The target is a DUF4242 domain-containing protein from a Dehalococcoidia bacterium.

Target sequence: MPLYRIRRDVGEISQEDLDAASFRAIVCAPQFPGLKWVRSYWDRFGGRLDCIYEAVNAEQLEEHARVSRIPCDEVSEVTEMLPDTYLHG

Starting nanobody, numbered sequentially along the chain: EVQLVESGGGLVQPGGSLRLSCAASGFTSSDYAFAWFRQAPGKEREFVAESPSATLMVYGASVVGRFTMSRDDSKNTVYLQMNSLRAEDTAVYYCAAVDPEVQTIGFAYWGQGTLVTVSS

Modelled complex:
């Protein structure tokens, strides 16, 4: 399953607004087969979220964002790199 | 303009039940998303429940299984049925709403709140 990074320009938001949005994202995800939230990074000062998802394509993520009422400012396919891959003796 | 008025708060014993109501007016669309938040004294406001659409309900982890949100769009009213109440549920409960056609992460309209006190 392709891996995507989504940039979301959220501005100044509260923890409780982000919590509500996160629960919305979870509840809306079953409408999209193959879509799976992996993790997110919240840059509070910069007003941005970076969300990592598995999805069939970028259009699936854009529609998920629309139904979840969460910003979707950029979607890029990415490849995960992990230190364990390079720890080989 | 959308206005939200909460009611139904009060004093209840632990293990008891209470139903909150949120009357909405000024709608131009029946498809608003509605939510409940709460704030205990000296604590941050906490997400409780949301109805993102007429057919979906979302609950915070601290209340799942005990609280049930419902809506009656013919009356422009949302409800929060609170069962198995605990002392930690004591808070001012707020109703919130937003037009889901707006691409935003938060809520635009808020009620004034209704106090729920759970104590013996």
């Amino acid at each position: 399953m392709p891996l995507y990074r989504i940039r979301r320009d959220v501005g100044e938001i509260s923890q409780e607004d982000l919590d509500a949005a996160s629960f919305r994202a979870i509840v809306c995800a079953p409408q999209f087969p193959g879509l799976k939230w992996v993790r997110s990074y919240w840059d509070r000062f910069g007003g941005r979220l970076d969300c990592i998802y598995e999805a069939v394509n970028a259009e699936q993520l854009e529609e998920h964002a629309r139904v979840s009422r969460i910003p979707c400012d950029e979607v890029s396919e990415v490849t995960e790199m992990l230190p364990d891959t390079y720890l080989h003796g | 303009e959308v206005q939200l008025v909460e009611s139904g708060g009060g004093l209840v014993q632990p293990g008891g039940s209470l139903r909150l109501s949120c009357a909405a007016s000024g709608f131009t669309s029946s498809d608003y998303a509605f939510a409940w938040f709460r704030q205990a004294p000296g604590k941050e406001r906490e997400f409780v429940a949301e109805s993102p659409s007429a057919t979906l309900m979302v609950y915070g982890a601290s209340v799942v299984g005990r609280f049930t949100m419902s809506r009656d769009d013919s009356k422009n009213t949302v409800y929060l049925q609170m069962n198995s109440l605990r002392a930690e549920d004591t808070a001012v409960y707020y109703c919130a709403a937003v037009d889901p056609e707006v691409q935003t992460i938060g809520f635009a309209y808020w009620g004034q709140g209704t106090l729920v006190t759970v104590s013996s």

All structures and effects on binding described here are predicted by a model, and none is an experimental result.

The first variant swaps the binder's threonine 104 to lysine in CDR3, where the threonine's backbone hydrogen-bonds to target Arg69. Predicted affinity is essentially unchanged, and the starting design remains the current lead. Lys104 makes a backbone-to-backbone hydrogen bond with target Ile70 and rests against Pro71. Both residues bond through the main chain, which may explain why the side chain matters little.

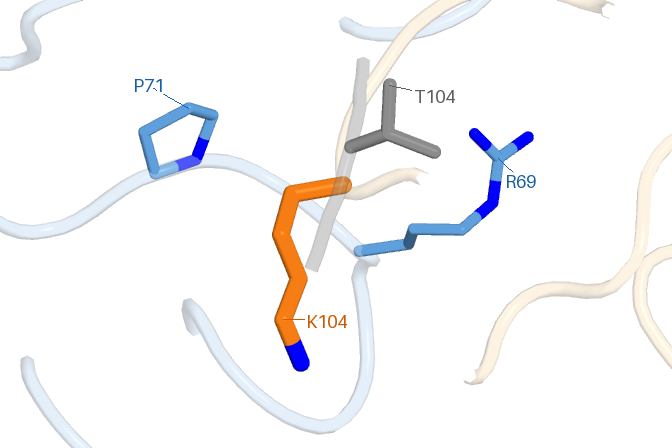
Threonine 104 to lysine beside target Arg69 and Pro71, with the old side chain gray, the new one orange and target residues blue. In every panel, a dashed line is a polar contact in that particular model; some don't hold up in repeat predictions, and the text doesn't count them.

Also in CDR3, the binder's glycine 106 goes to tryptophan. The glycine offers a backbone hydrogen bond to target Arg69. By the model, this variant is far less likely to bind, and it is dropped. It has no reliable placement on the target, so its contacts are uncertain. The indole may be too large for a site that held no side chain.

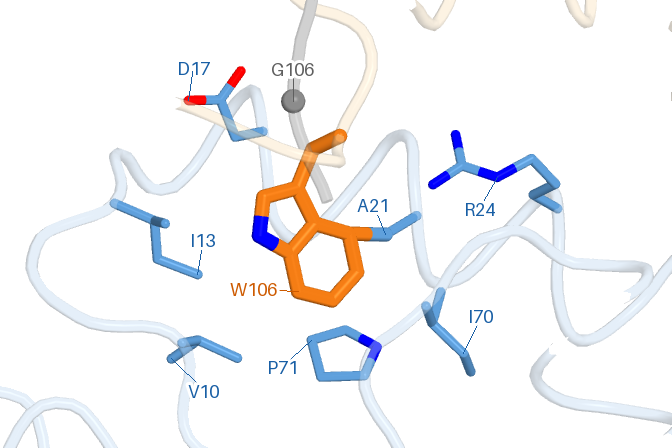
Glycine 106 to tryptophan, with target residues including Ile13, Asp17, Ala21 and Arg24.

Glycine 106 to leucine puts a smaller hydrophobic group at the same binder position, whose backbone bonds to target Arg69. The swap is expected to reduce affinity and is not kept. Again the model cannot settle on a complex. The milder penalty than with tryptophan would fit a shortage of room, though the loop may also need glycine's flexibility.

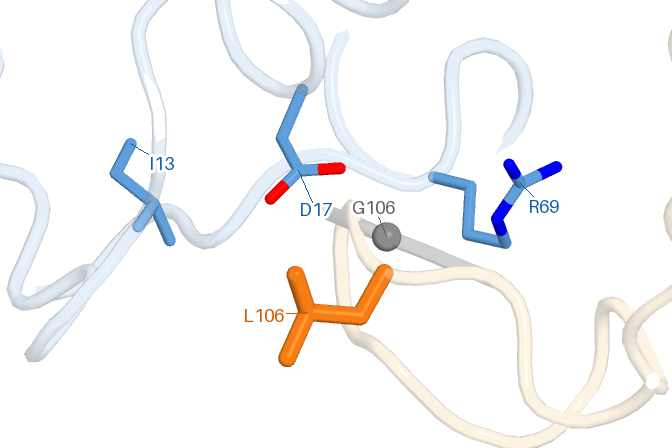
Glycine 106 to leucine near target Ile13, Asp17 and Arg69.

In CDR2, the binder's valine 58 lies against Phe23 and Val27 on a target helix, and this variant changes it to isoleucine. Binding becomes less likely in the model, so valine stays. No dependable binding geometry emerges. Isoleucine suits those nonpolar neighbors chemically, so the trouble may be its extra carbon.

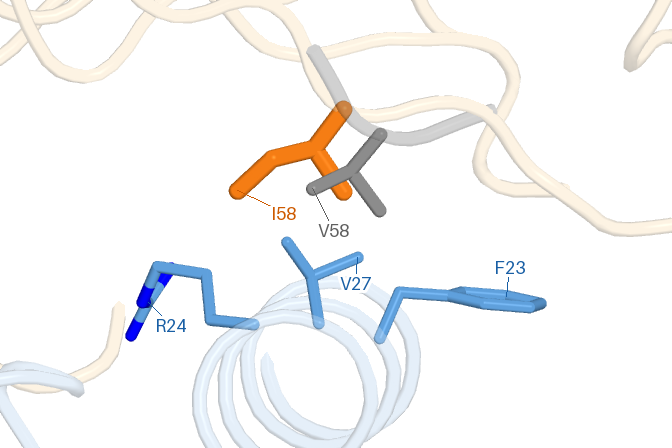
Valine 58 to isoleucine beside target Phe23, Arg24 and Val27.

Glutamine 103 to methionine alters a binder CDR3 residue that has no consistent contact with the target. The model finds binding about as likely as before, and the current lead stands. Met103 leans on target Arg69, but a flexible side chain lying against an arginine apparently adds little.

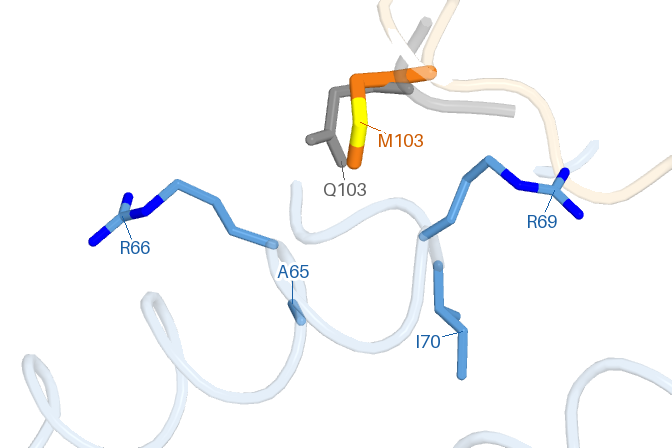
Glutamine 103 to methionine with target Ala65, Arg66, Arg69 and Ile70.

The binder's proline 52, in CDR2, sits against target Arg24. Swapping it to isoleucine is expected to enhance affinity, and this variant becomes the current lead. Ile52 touches the same arginine, so the contacts alone do not explain the gain. A branched hydrocarbon may cover the nonpolar stem of Arg24 better, or removing the proline ring may let the backbone relax.

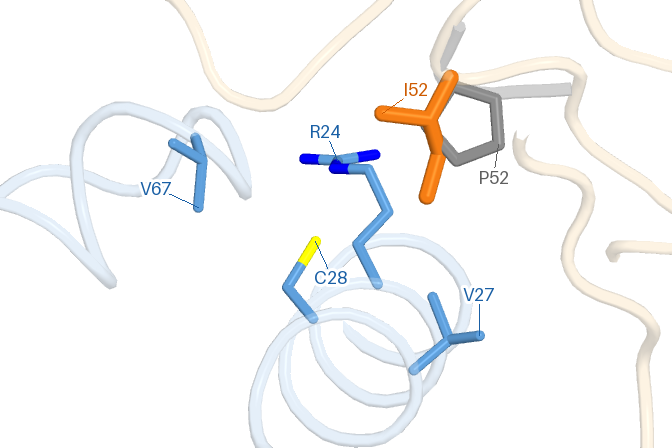
Proline 52 to isoleucine among target Arg24, Val27, Cys28 and Val67.

With Ile52 in place, the binder's valine 58 goes to tyrosine at its contact with target Phe23 and Val27. Predicted affinity falls sharply, and the swap is discarded. The model gives no trustworthy arrangement of the two proteins. An aromatic ring could in principle stack with Phe23, but together with isoleucine this result suggests that the site has little spare room.

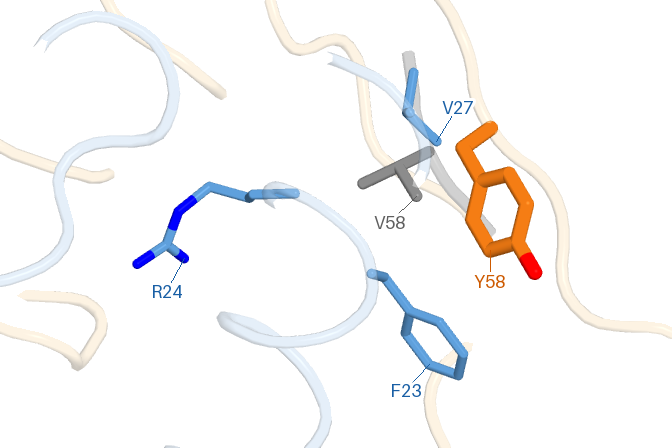
Valine 58 to tyrosine beside target Phe23, Arg24 and Val27.

Isoleucine 52 to aspartate replaces the binder's nonpolar contact with target Arg24 by a negative charge. The variant is less likely to bind, by the model, so Ile52 is retained. Asp52 does form salt bridges with target Arg24 and Arg69, and binder Leu56, Val58 and Ile105 gain contacts with target Cys28, Arg24 and Leu18, respectively. However, Arg69 loses its packing against binder Val98 and its hydrogen bond to the Ile105 backbone. Binder Glu50 already pairs with both arginines in the starting design, so a second acid may not repay the cost of shedding its water.

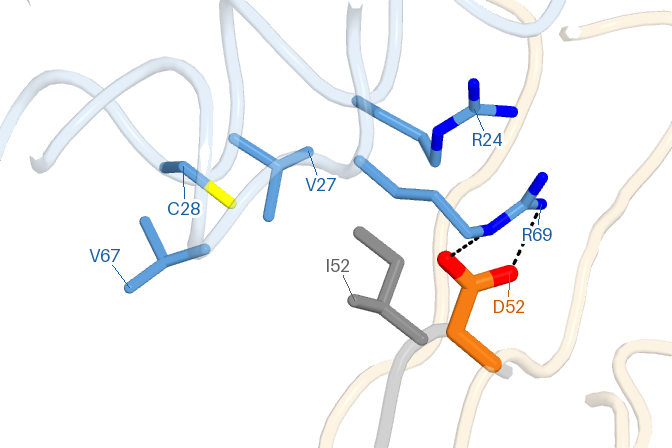
Isoleucine 52 to aspartate with target Arg24, Val27, Cys28, Val67 and Arg69.

The binder's phenylalanine 107, in CDR3, only grazes target Asp17, Arg24 and Arg69, and here it becomes glutamine. A large drop in affinity is predicted, and the current lead is unchanged. The variant finds no convincing position on the target. Such light contacts hardly account for the loss, so the ring may instead support the shape of CDR3.

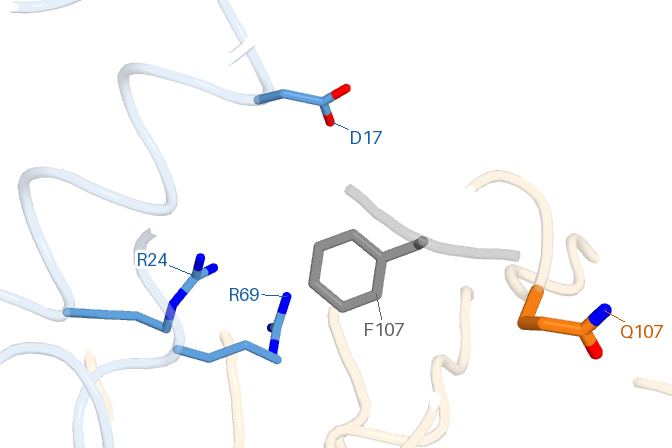
Phenylalanine 107 to glutamine, laid onto the earlier design's pose, with target Asp17, Arg24 and Arg69.

Glycine 106 to leucine is now tested in the binder carrying Ile52, again at the backbone link to target Arg69. The model rates it less likely to bind, and glycine stays. This time the contacts can be read: Leu106 meets target Ile13 and Asp17, and binder Ile105 also reaches Asp17. But the Ile105 backbone loses its bond to target Arg69, and binder Glu44 comes close to the like-charged target Glu16. Accommodating the side chain seems to shift the binder at a cost greater than the added packing is worth.

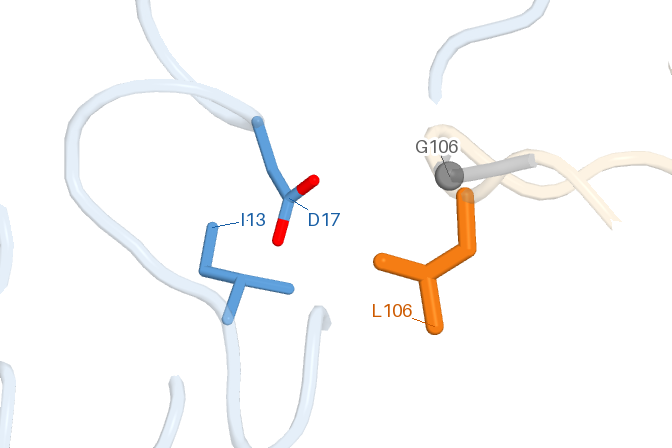
Glycine 106 to leucine against target Ile13 and Asp17.

Valine 102 to tryptophan enlarges a binder CDR3 residue that just brushes target Arg69. This is expected to reduce affinity greatly and is not carried forward. Trp102 likewise only skims Arg69, while binder Ile105 gains a contact with target Asp17. These contacts do not explain the loss, though a bulky ring might disturb the loop's conformation.

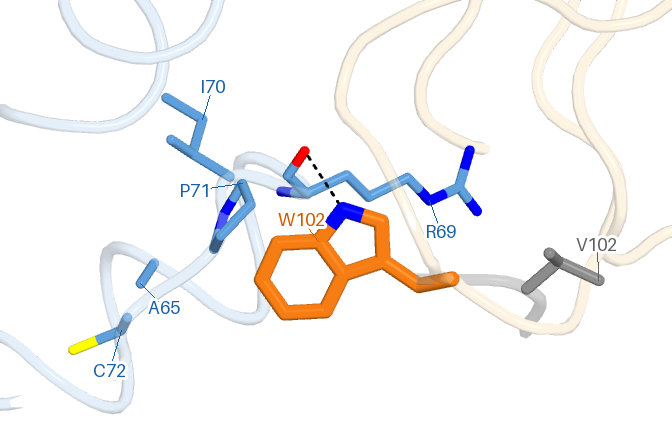
Valine 102 to tryptophan with target Ala65 and the stretch from Arg69 to Cys72.

The binder's phenylalanine 107, lightly touching target Asp17, Arg24 and Arg69, is next changed to methionine. Binding is much less likely according to the model, so phenylalanine is kept. Met107 retains only a faint contact with Arg69. Binder Ile52 reaches target Val27, while binder Glu44 approaches target Glu16, acid against acid. Since both a polar and a nonpolar flexible chain fare badly here, the rigid aromatic shape is probably what counts.

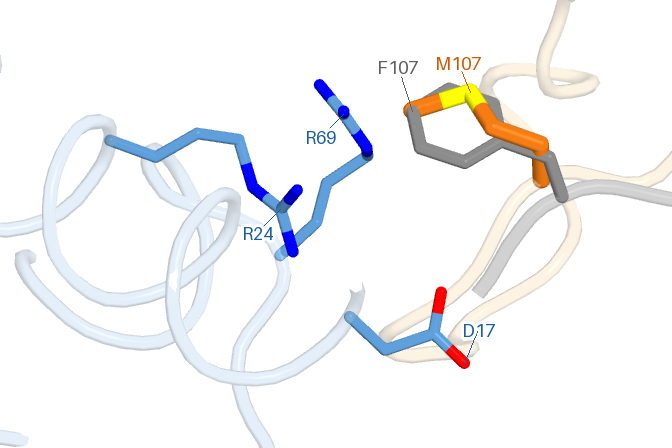
Phenylalanine 107 to methionine near target Asp17, Arg24 and Arg69.

Valine 58 to proline puts a compact ring at the binder's contact with target Phe23 and Val27. The model predicts a steep loss of affinity, and the variant is set aside. Pro58 keeps both contacts, and binder Ile105 even adds target Val10, Asp17 and Leu18, so lost packing does not seem to be the cause. Proline restricts the backbone and lacks an amide hydrogen, which may strain this part of the nanobody.

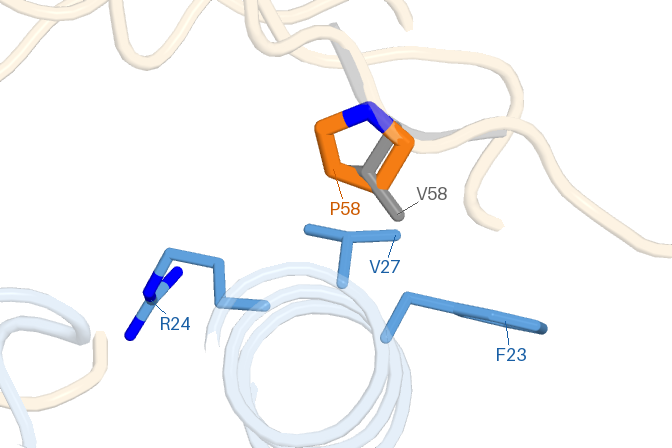
Valine 58 to proline beside target Phe23, Arg24 and Val27.

The binder's threonine 104, whose backbone bonds to target Arg69, goes to arginine. Expected affinity stays about level, and the current lead keeps its threonine. Arg104 makes only glancing contact with Arg69, and the binder's Ile105 backbone loses its bond to that residue. As with lysine, a long basic side chain appears to be tolerated without being useful.

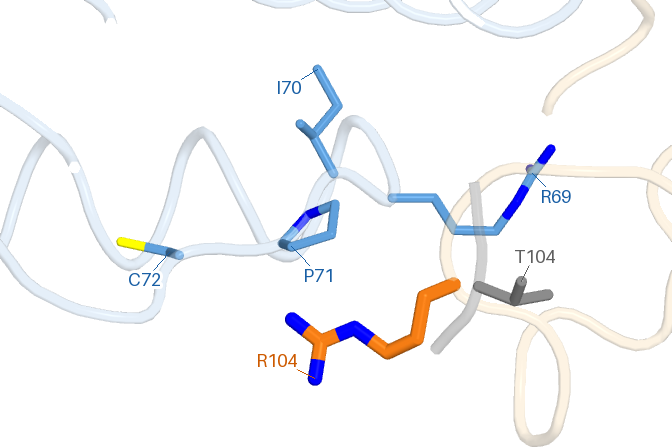
Threonine 104 to arginine along target Arg69, Ile70, Pro71 and Cys72.

Valine 98 to isoleucine adds one carbon to a binder CDR3 residue that rests on target Arg69. By the model, the result is far less likely to bind, so Val98 stays. Ile98 leaves Arg69 and only brushes target Arg24. Arg69 now forms a salt bridge with binder Asp31, touches Ala33 and bonds to the Ile52 backbone, giving up its salt bridge with Glu50 and its bond to the Ile105 backbone. The extra bulk seems to push this arginine toward less favorable partners.

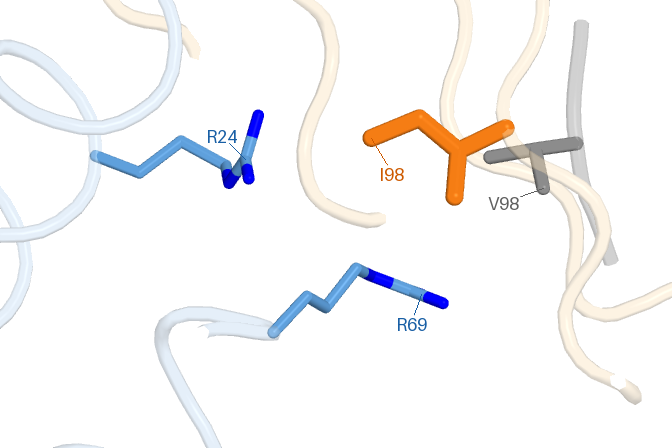
Valine 98 to isoleucine with target Arg24 and Arg69.

Valine 58 to serine places a small polar residue where the binder meets target Phe23 and Val27. The model judges this variant more likely to bind, and it takes over as the current lead, carrying Ile52 and Ser58. Serine touches the same two target residues. Set beside isoleucine, tyrosine and proline, it suggests that small size with an ordinary backbone matters more here than hydrophobicity, perhaps by letting the binder sit comfortably against the helix.

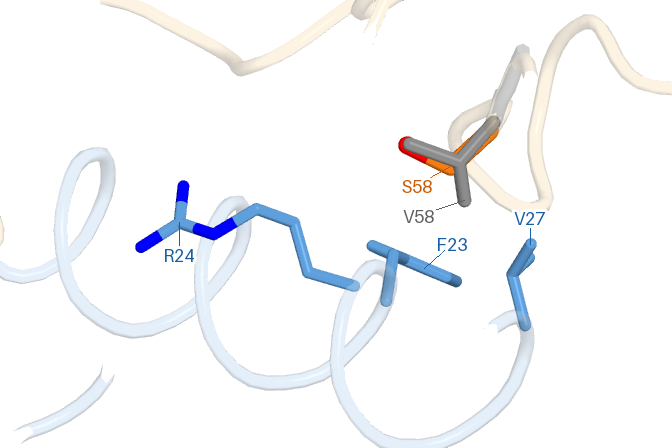
Valine 58 to serine beside target Phe23, Arg24 and Val27.

The binder's proline 100, in CDR3, makes no lasting contact with the target and is swapped to serine. An increase in affinity is expected, so Ser100 joins Ile52 and Ser58 in the current lead. The serine itself scarcely reaches target Arg69. Further along the loop, binder Gln103 now packs against target Arg66 and hydrogen-bonds to the backbone of Ile70, and binder Ile105 gains target Val10. The benefit is probably indirect, with the loop settling into a better fit once the proline is gone.

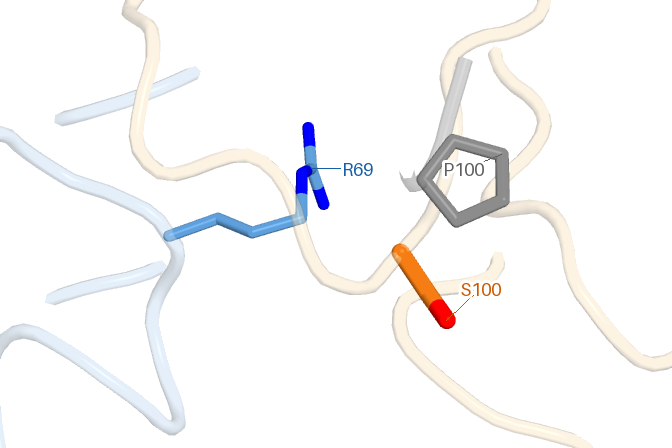
Proline 100 to serine near target Arg69, with the old binder laid onto the new pose.

Valine 102 to glutamate brings a negative charge to the binder position that grazes target Arg69. The predicted chance of binding hardly moves, and valine is retained. Glu102 has the same marginal contact and forms no salt bridge. The position seems to accept a moderately sized charged residue, despite the result with tryptophan.

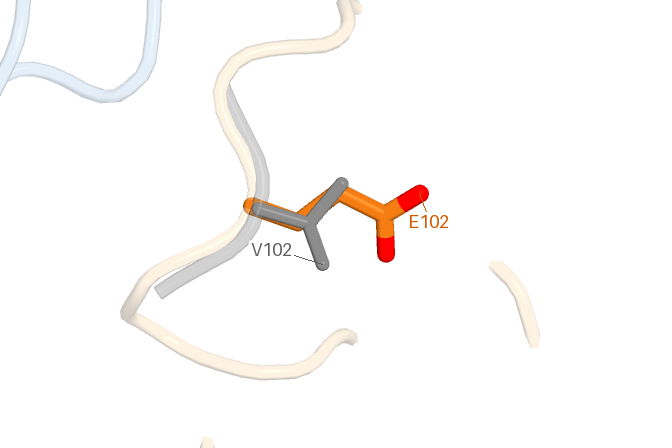
Valine 102 to glutamate, with no target residue close enough to be drawn.

The best design overall carries proline 52 to isoleucine, valine 58 to serine and proline 100 to serine. The model finds it far more likely to bind than the starting nanobody and is confident in its interface.

Final sequence: EVQLVESGGGLVQPGGSLRLSCAASGFTSSDYAFAWFRQAPGKEREFVAESISATLMSYGASVVGRFTMSRDDSKNTVYLQMNSLRAEDTAVYYCAAVDSEVQTIGFAYWGQGTLVTVSS

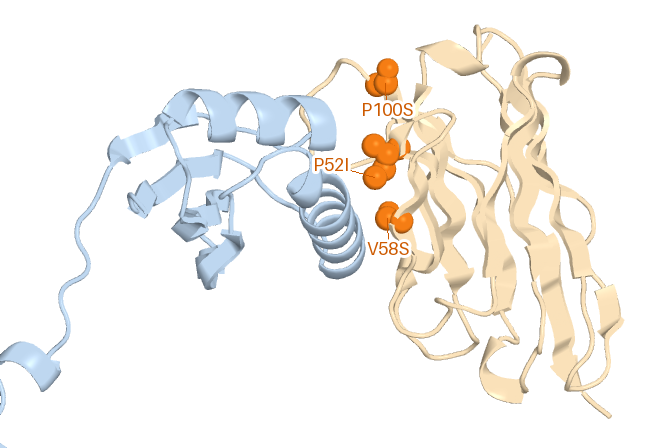
The whole final complex, with the target pale blue, the binder pale orange and the side chains that differ from the start as orange spheres.

The predictions favor a binder that covers the target's helix from Glu16 to Cys28 while reaching the region from Arg66 to Pro71. In the framework, binder Phe37 and Arg45 meet target Glu16, the arginine through a salt bridge, and Phe47 covers target Ala20 and Phe23. In CDR2, Glu50 pairs with target Arg24 and Arg69, and Leu56 rests on Val27. In CDR3, Ile105 lies among target Val10, Ile13, Asp17, Ala21, Ile70 and Pro71. None of these binder residues is varied, so their roles are inferred from the modelled structure alone.

Among the binder positions tested, the model prefers a branched nonpolar residue at 52, against target Arg24, Val27 and Cys28, and a small serine at 58, against Phe23 and Val27. In CDR3 it favors valine at 98, glycine at 106, phenylalanine at 107 and serine at 100, which appears to let Gln103 engage target Arg66 and Ile70. Position 104 tolerates long basic side chains. The predictions argue against added bulk at 58, 98 or 106, proline at 58, tryptophan at 102, a second acid at 52 and loss of the ring at 107. Extra contacts are no guarantee of higher predicted affinity, especially when they cost target Arg69 its existing partners.